Single swaps in a minibinder against a malvid RING-type protein

The surface covered by the binder combined the target's C-terminal strand and aromatic tail with neighbouring strands and parts of its helices. It offered hydrophobic side chains, exposed backbone and several charged residues. The target was a RING-type domain-containing protein from malvids, and the binder was a 77-residue minibinder. All structures and binding outcomes described here were computed, and none was checked by experiment.

Target sequence: MNLMRQKEEDLIQATRRAMELEACLRKAEMESESWQRLARANEAMVMDLSNTLEQVKERIVLISNRAEDSESVCCDSCDDDNREQELKEERRKLACKRCNSRNSCVLLLPCRHLCSCKQCEAFLVSCPVCNSAKVASMEVFWF

Starting binder sequence: QEFTFEVLGLEIIIRNLDADGDDDDDDGGDDDDDGGNYLYLVLIFDENGNAFARLIRVPSAKEAMLTAISIALQLLQ

Predicted starting complex, target first:
Amino acid sequence: MNLMRQKEEDLIQATRRAMELEACLRKAEMESESWQRLARANEAMVMDLSNTLEQVKERIVLISNRAEDSESVCCDSCDDDNREQELKEERRKLACKRCNSRNSCVLLLPCRHLCSCKQCEAFLVSCPVCNSAKVASMEVFWF
Amino acid sequence: QEFTFEVLGLEIIIRNLDADGDDDDDDGGDDDDDGGNYLYLVLIFDENGNAFARLIRVPSAKEAMLTAISIALQLLQ
Repeated sequence: MNLMRQKEEDLIQATRRAMELEACLRKAEMESESWQRLARANEAMVMDLSNTLEQVKERIVLISNRAEDSESVCCDSCDDDNREQELKEERRKLACKRCNSRNSCVLLLPCRHLCSCKQCEAFLVSCPVCNSAKVASMEVFWF
Repeated sequence: QEFTFEVLGLEIIIRNLDADGDDDDDDGGDDDDDGGNYLYLVLIFDENGNAFARLIRVPSAKEAMLTAISIALQLLQ
């Protein structure tokens, strides 16, 4: 009788120890997965930055070759006066589709078309580009 | 033609604003004259709900993607 009770208590204690070890294992596995996710995020960030640096370097070289003068990379946009003028004219072509006078600075949602100025947005019920209903709008910052 | 992708939490949309140039997979072997460039609108949305726009004139969609990535990284700094 005492021996049976002793074996039952030993079994209960062994079962408890097993459950505790399983819980520790699950916790360790979760922490390992968390560290792995962080490591992958950091690796992705490093790769994105590295790719961007290479692409910026390639862009600088391409700009130099297109100018055909030595020194076309004079640190800024000095060599692109004609291009800057063309870009300003193209921004005027993106004029508000309602008034045709101001540059578009409001994006209609959900279609995400940039087609209105702040003053005309309030009068629009639908997008003049795709005719989708306007649900909302957001201001776009030109830079 | 429109391209959408994400860089470091920024959503980037690139739209060709000219009659499309059929440059789906042109990797920059074409050194076009000034008249051969295409006008692209670059839209960048941050996680705070701000939207930024810039026009760029580049010879292909590949160049537009590279330029848009450079612009997005400048905005993050």

In the starting model, the binder's fourth strand paired with the target's tail through backbone hydrogen bonds from A51 and A53 to target F141 and F143. Its third strand laid L41, L43 and F45 over target L107, L114, M138 and W142, while its second strand and helix added further contacts. Each mutant carried one swap and was compared with the parent sequence, meaning the best design up to that point. Swaps always refer to binder positions.

I71L altered a helix residue that rested against target F143. The modelled interaction got stronger, and the mutant became the parent sequence. Leucine touched the same phenylalanine, so the contacts did not explain the gain. Its branch point lies farther from the backbone, which may have suited the aromatic ring or the helix itself.

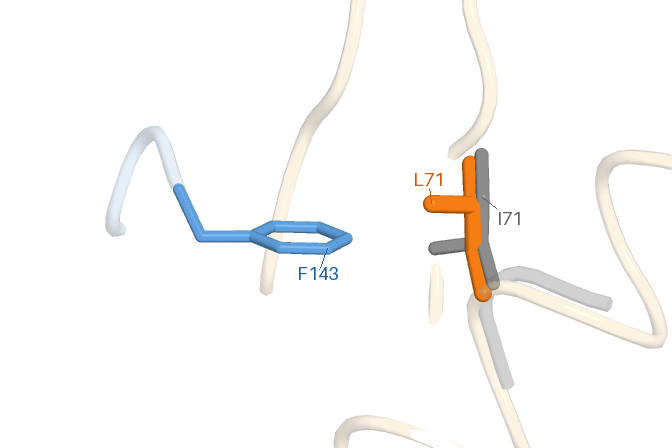
I71L beside target F143, with the old side chain in gray, the new one in orange and target residues in blue. In every panel, a dashed line is a polar contact in that particular model; the text counts only contacts that most of the models share.

L43S replaced a third-strand leucine that lay against target L107. Predicted affinity was much lower, and the swap was dropped. Serine made no lasting contact with the target, and binder I69 also lost its contact with target L49. A short polar side chain probably left a gap in the hydrophobic patch between the two proteins.

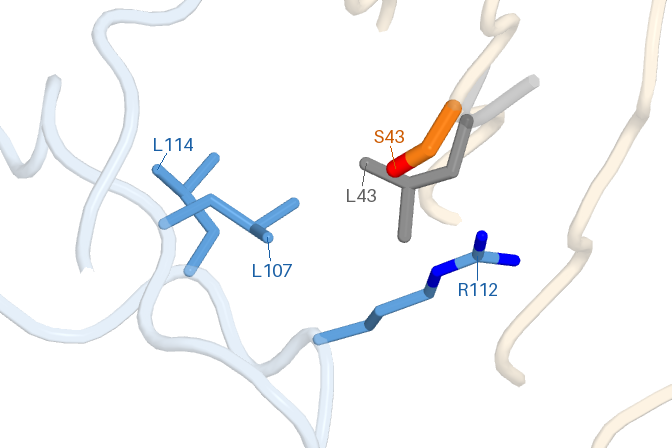
L43S with target L107, R112 and L114.

In the fourth strand, L55S changed a leucine that touched target L94. The swap was predicted to stabilize the complex and joined I71L in the parent sequence. Serine still reached L94, while binder L39 gained a contact with target K93 and binder R57 ceased to lie against target E90. A smaller residue may have let this edge of the sheet settle more comfortably against the target helix.

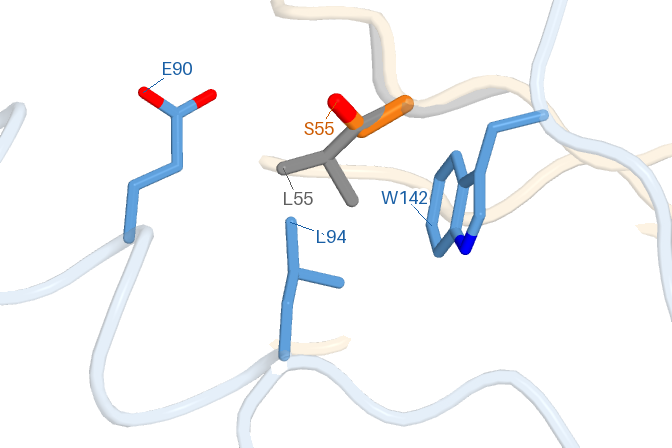
L55S with target E90, L94 and W142.

L71I put isoleucine back where leucine contacted target F143, now with S55 present. The modelled interface deteriorated, so L71 was retained. Isoleucine again touched F143. The preference for leucine thus held with either residue at position 55, and probably reflected side-chain shape or helix propensity, since the two are similarly hydrophobic.

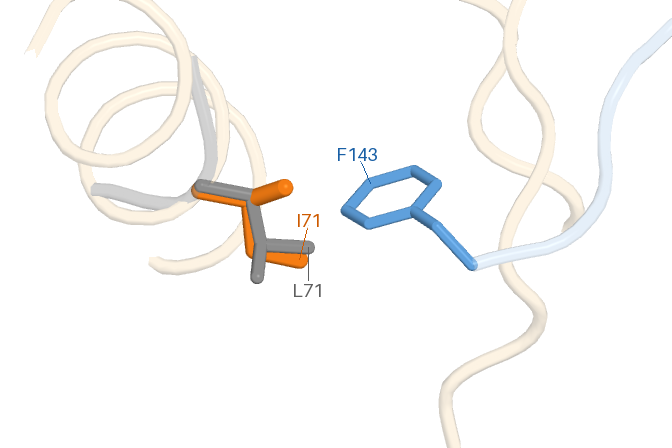
L71I beside target F143.

L75G removed the side chain of another helix residue in contact with target F143, about one turn farther along. Predicted affinity was lower, and the leucine stayed. Glycine had no consistent target contact, and the binder moved so that its I44 met F143 instead. That substitute evidently did not make up for the leucine, and the flexibility of glycine may also have loosened the end of the helix.

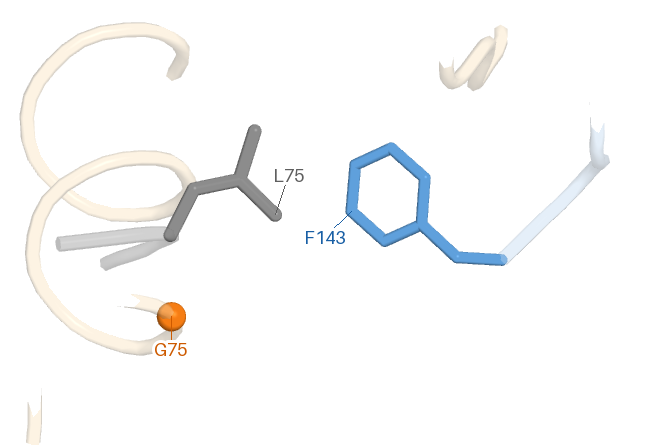
L75G beside target F143.

N50E placed a negative charge at a fourth-strand position that had no regular contact with the target. The modelled interaction was essentially unchanged, and the parent sequence was kept. Glutamate only grazed target F141. The binder shifted, and its S55 formed a hydrogen bond with target E90, without net benefit. Position 50 appeared too peripheral for this charge to matter.

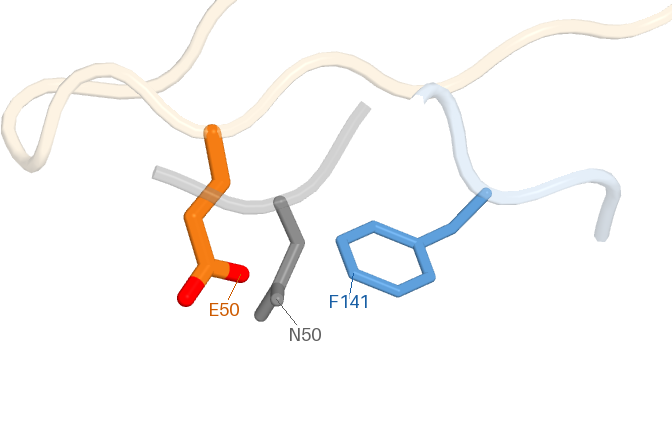
N50E near target F141.

L43Q tested a longer polar side chain in place of the leucine touching target L107. It was predicted to destabilize the complex and was not adopted. Glutamine did not engage the target. The binder repositioned, bringing its I69 against target V56 and its L73 against target I60, while its L17 lost a backbone hydrogen bond to target K93. Together with L43S, this suggested that the site needed hydrophobic character, which length alone could not supply.

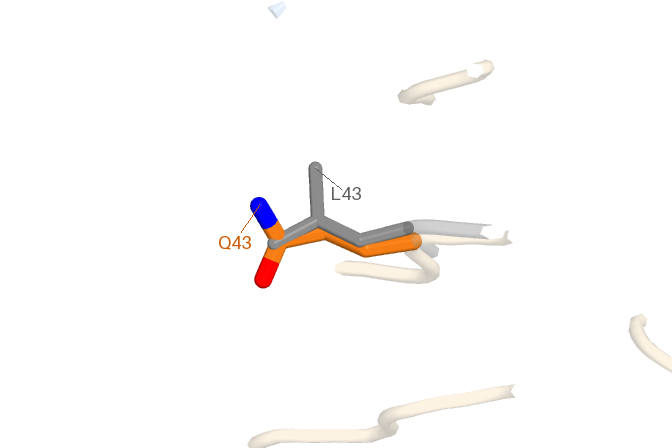
L43Q, with no target residue close enough to be drawn.

L17W enlarged a loop residue that made the backbone hydrogen bond to target K93. The modelled interaction got weaker, and the swap was discarded. Tryptophan kept that bond and leaned on target K93 and L94. The binder also moved, with S55 hydrogen bonding to target E90 and R57 contacting target E86. The added contacts gave no advantage, possibly because accommodating the large ring disturbed the fit elsewhere.

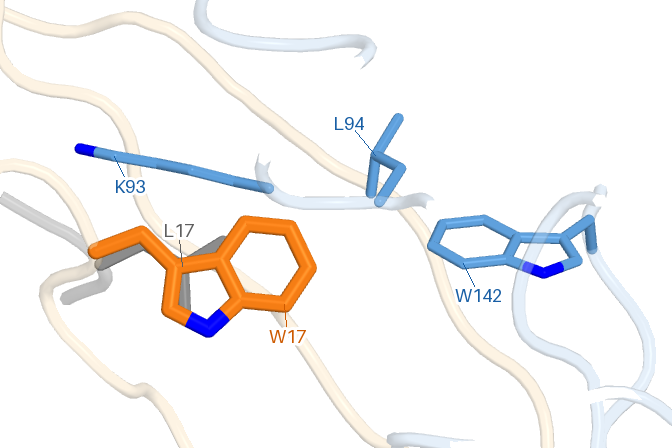
L17W with target K93, L94 and W142.

L17I exchanged the same leucine, with its backbone bond to target K93, for an isomer. Predicted affinity held about level, so L17 remained. Isoleucine touched target L94 in place of making that bond, and the binder shifted, separating its L39 from K93. The position seemed to accept an aliphatic residue of leucine's size more readily than tryptophan.

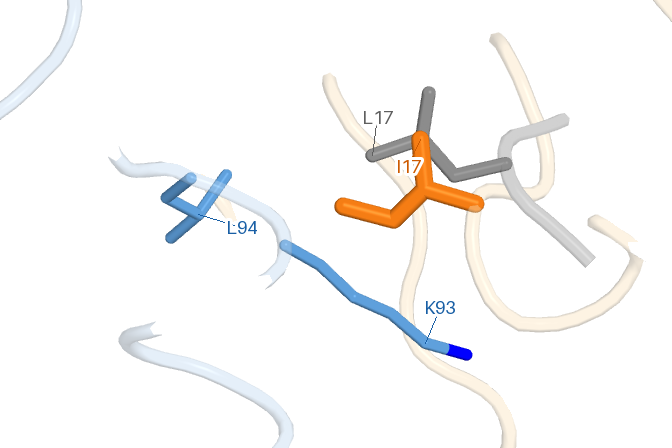
L17I with target K93 and L94.

E11D shortened the second-strand glutamate that formed a salt bridge with target R112. The swap was predicted to leave the stability of the complex about the same and was not carried forward. Aspartate no longer held the arginine, and binder F45 lost its contact with R112 too. The salt bridge apparently contributed little, as is common for ion pairs that compete with water.

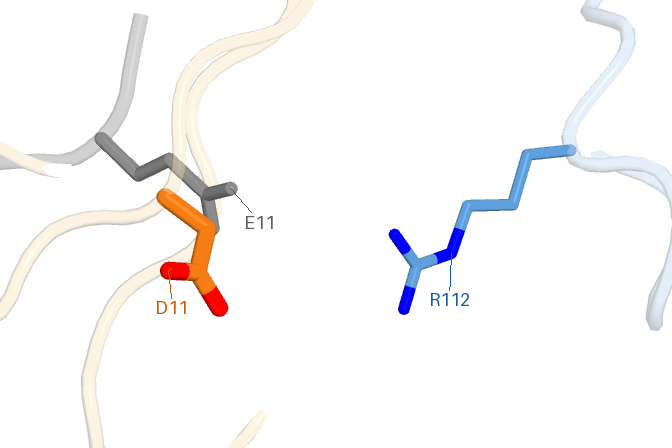
E11D near target R112.

E2S removed a charge from the first strand, where the glutamate had no persistent target contact. The modelled interface neither improved nor deteriorated appreciably, and E2 was kept. Serine likewise stayed clear of the target. The hydrogen bond from binder S55 to target E90 appeared again, and its arrival after such a remote swap suggested that it formed and broke easily.

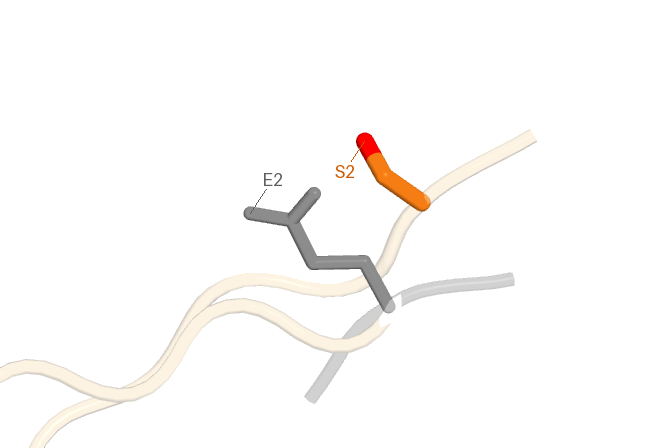
E2S, with no target residue within drawing range.

I13S replaced a second-strand isoleucine that lay along target R112. Predicted affinity was similar, and the parent sequence stood. Serine lost that contact, and binder R15 traded its hydrogen bond to the R112 backbone for one to target H113. Binder S55 bonded to target E90, while binder L43 no longer touched target L107. The gains may have offset the losses. Losing the L107 contact here without penalty also hinted that L43 mattered for more than that one pairing.

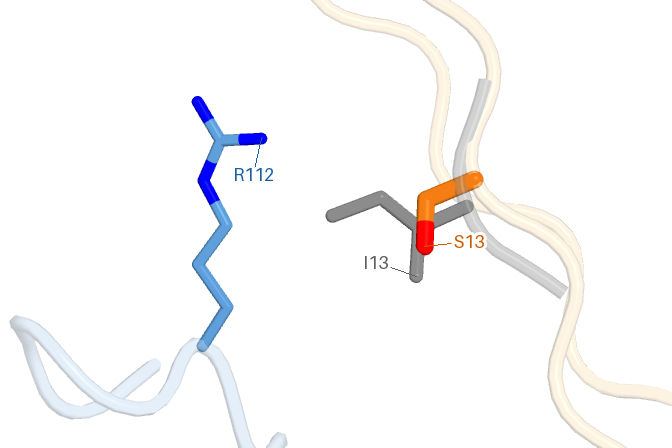
I13S near target R112.

D30E lengthened a residue in the binder's long acidic loop that made no sustained contact with the target. The modelled interaction stayed much as it was, and the swap was set aside. Glutamate found no partner either, as might be expected for a charge-preserving change away from the interface.

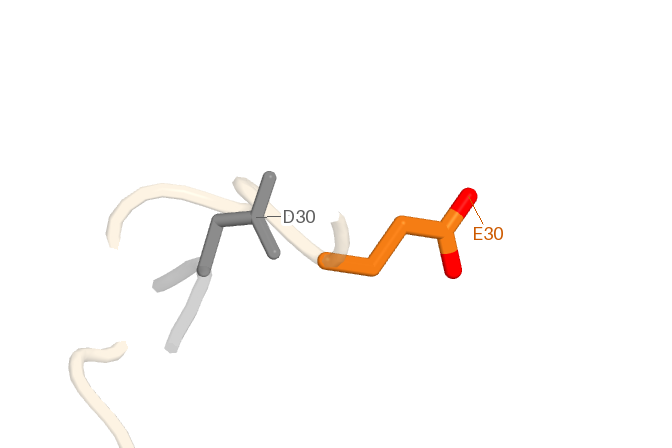
D30E, with no target residue near enough to be shown.

R15H changed the second-strand arginine that hydrogen bonded to the backbone of target C111 and R112 and rested against target H113. There was no clear change in predicted affinity, so R15 was retained. Histidine only brushed R112 and H113. The binder adjusted its position, with L17 contacting target K93 and L94 and S55 bonding to target E90. Either these contacts compensated, or the arginine's bonds had been worth little.

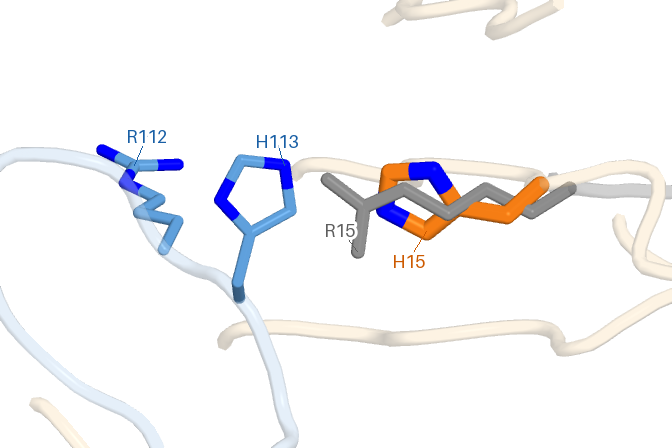
R15H with target R112 and H113.

L66I altered a helix leucine that contacted target L49. The complex was predicted to be about as stable as before, and the swap was not taken up. Isoleucine touched target Q55 instead, and binder I69 gained a contact with target T52. The two helices seemed able to meet in more than one way with comparable results.

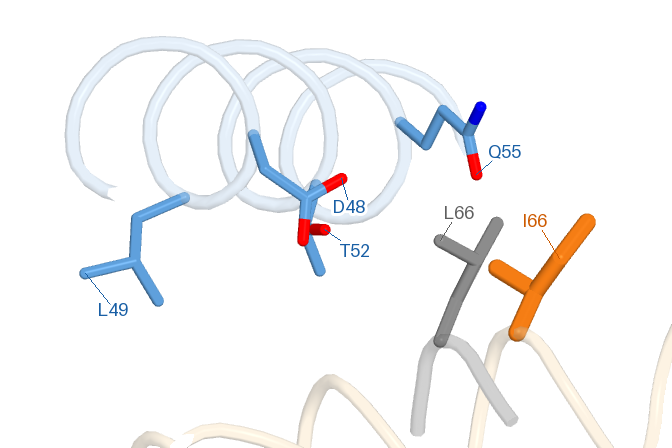
L66I with target D48, L49, T52 and Q55.

S55F introduced an aromatic ring where serine touched target L94. The modelled interface deteriorated, and serine was kept. Phenylalanine contacted target E90, K93, L94 and W142. In addition, binder L17 met K93, and binder R57 both lay against target E86 and hydrogen bonded to its backbone. Despite this wider footprint, phenylalanine resembled leucine in faring worse than serine, which suggested that hydrophobic bulk crowded the site or sat poorly beside the charged E90 and K93.

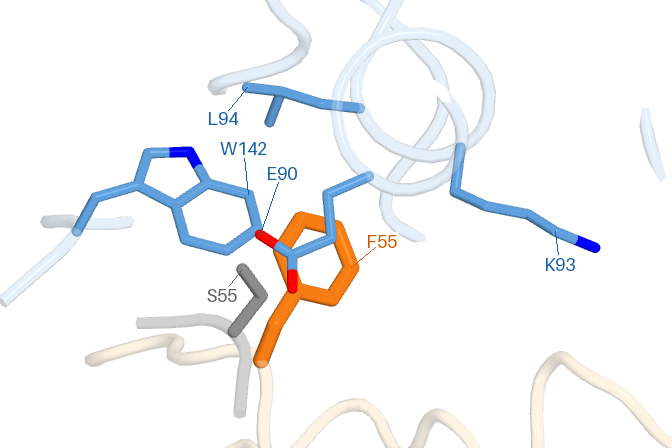
S55F with target E90, K93, L94 and W142.

R57N replaced a fourth-strand arginine that made only glancing contact with target E86 and E90. Predicted affinity hardly moved, and the parent sequence was left as it was. Asparagine hydrogen bonded to E90, while binder L17 lost its backbone bond to target K93. A positive charge thus appeared unnecessary here, despite the nearby glutamates.

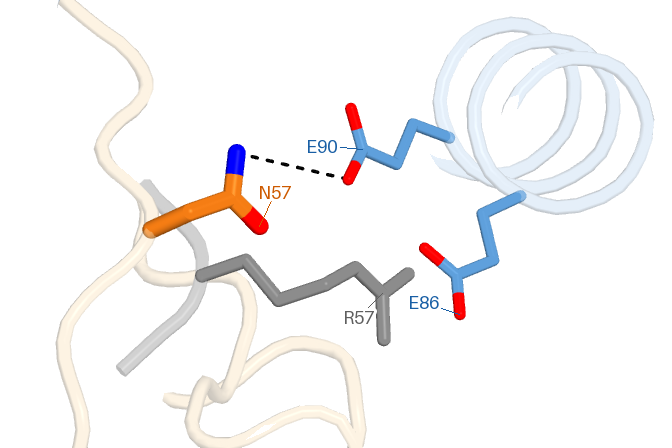
R57N with target E86 and E90.

L66M put a more flexible hydrophobic side chain in place of the leucine touching target L49. The modelled interaction was about equally strong, and L66 stayed. Methionine had no stable contact with the target. Along with L66I, this implied that the contact with L49 was dispensable.

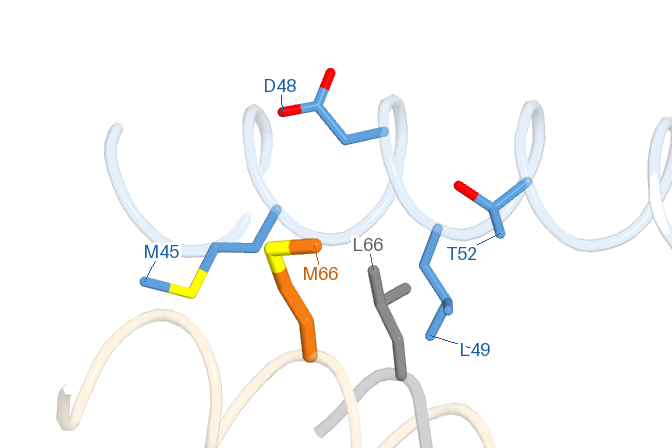
L66M with target M45, D48, L49 and T52.

The best design overall carried I71L and L55S. Its predicted affinity was much higher than that of the starting binder, and its interface was modelled with confidence.

Final binder sequence: QEFTFEVLGLEIIIRNLDADGDDDDDDGGDDDDDGGNYLYLVLIFDENGNAFARSIRVPSAKEAMLTAISLALQLLQ

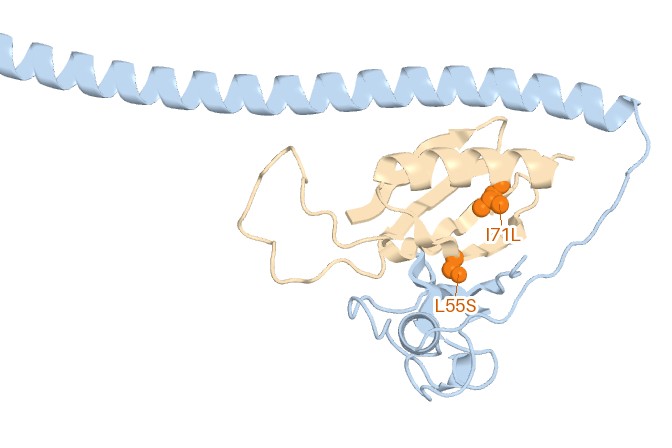
The whole final complex, with the target in pale blue, the binder in pale orange and the side chains that differ from the start as orange spheres.

Overall, the predictions favored a binder that paired a strand with the target's tail and surrounded it with hydrophobic side chains. In the final model, binder A51 and A53 made the backbone bonds to target F141 and F143, binder F52 lay against both rings, and binder L41 and F45 covered target L114, W142, L107 and M138, although none of these binder positions was varied. Among those tested, the predictions favored leucine at 43 over polar residues, leucine over isoleucine at 71, and leucine over glycine at 75, the latter two positions both meeting target F143. At 55, beside target L94, they favored a small serine over leucine or phenylalanine.

The swaps tried at binder positions 2, 11, 13, 15, 30, 50, 57 and 66 made little predicted difference, even when they removed a salt bridge or hydrogen bonds. The changes to avoid, according to the models, were polar side chains at 43, a return to isoleucine at 71, loss of the side chain at 75, and large aromatic rings at 17 or 55, where additional contacts came with lower predicted affinity.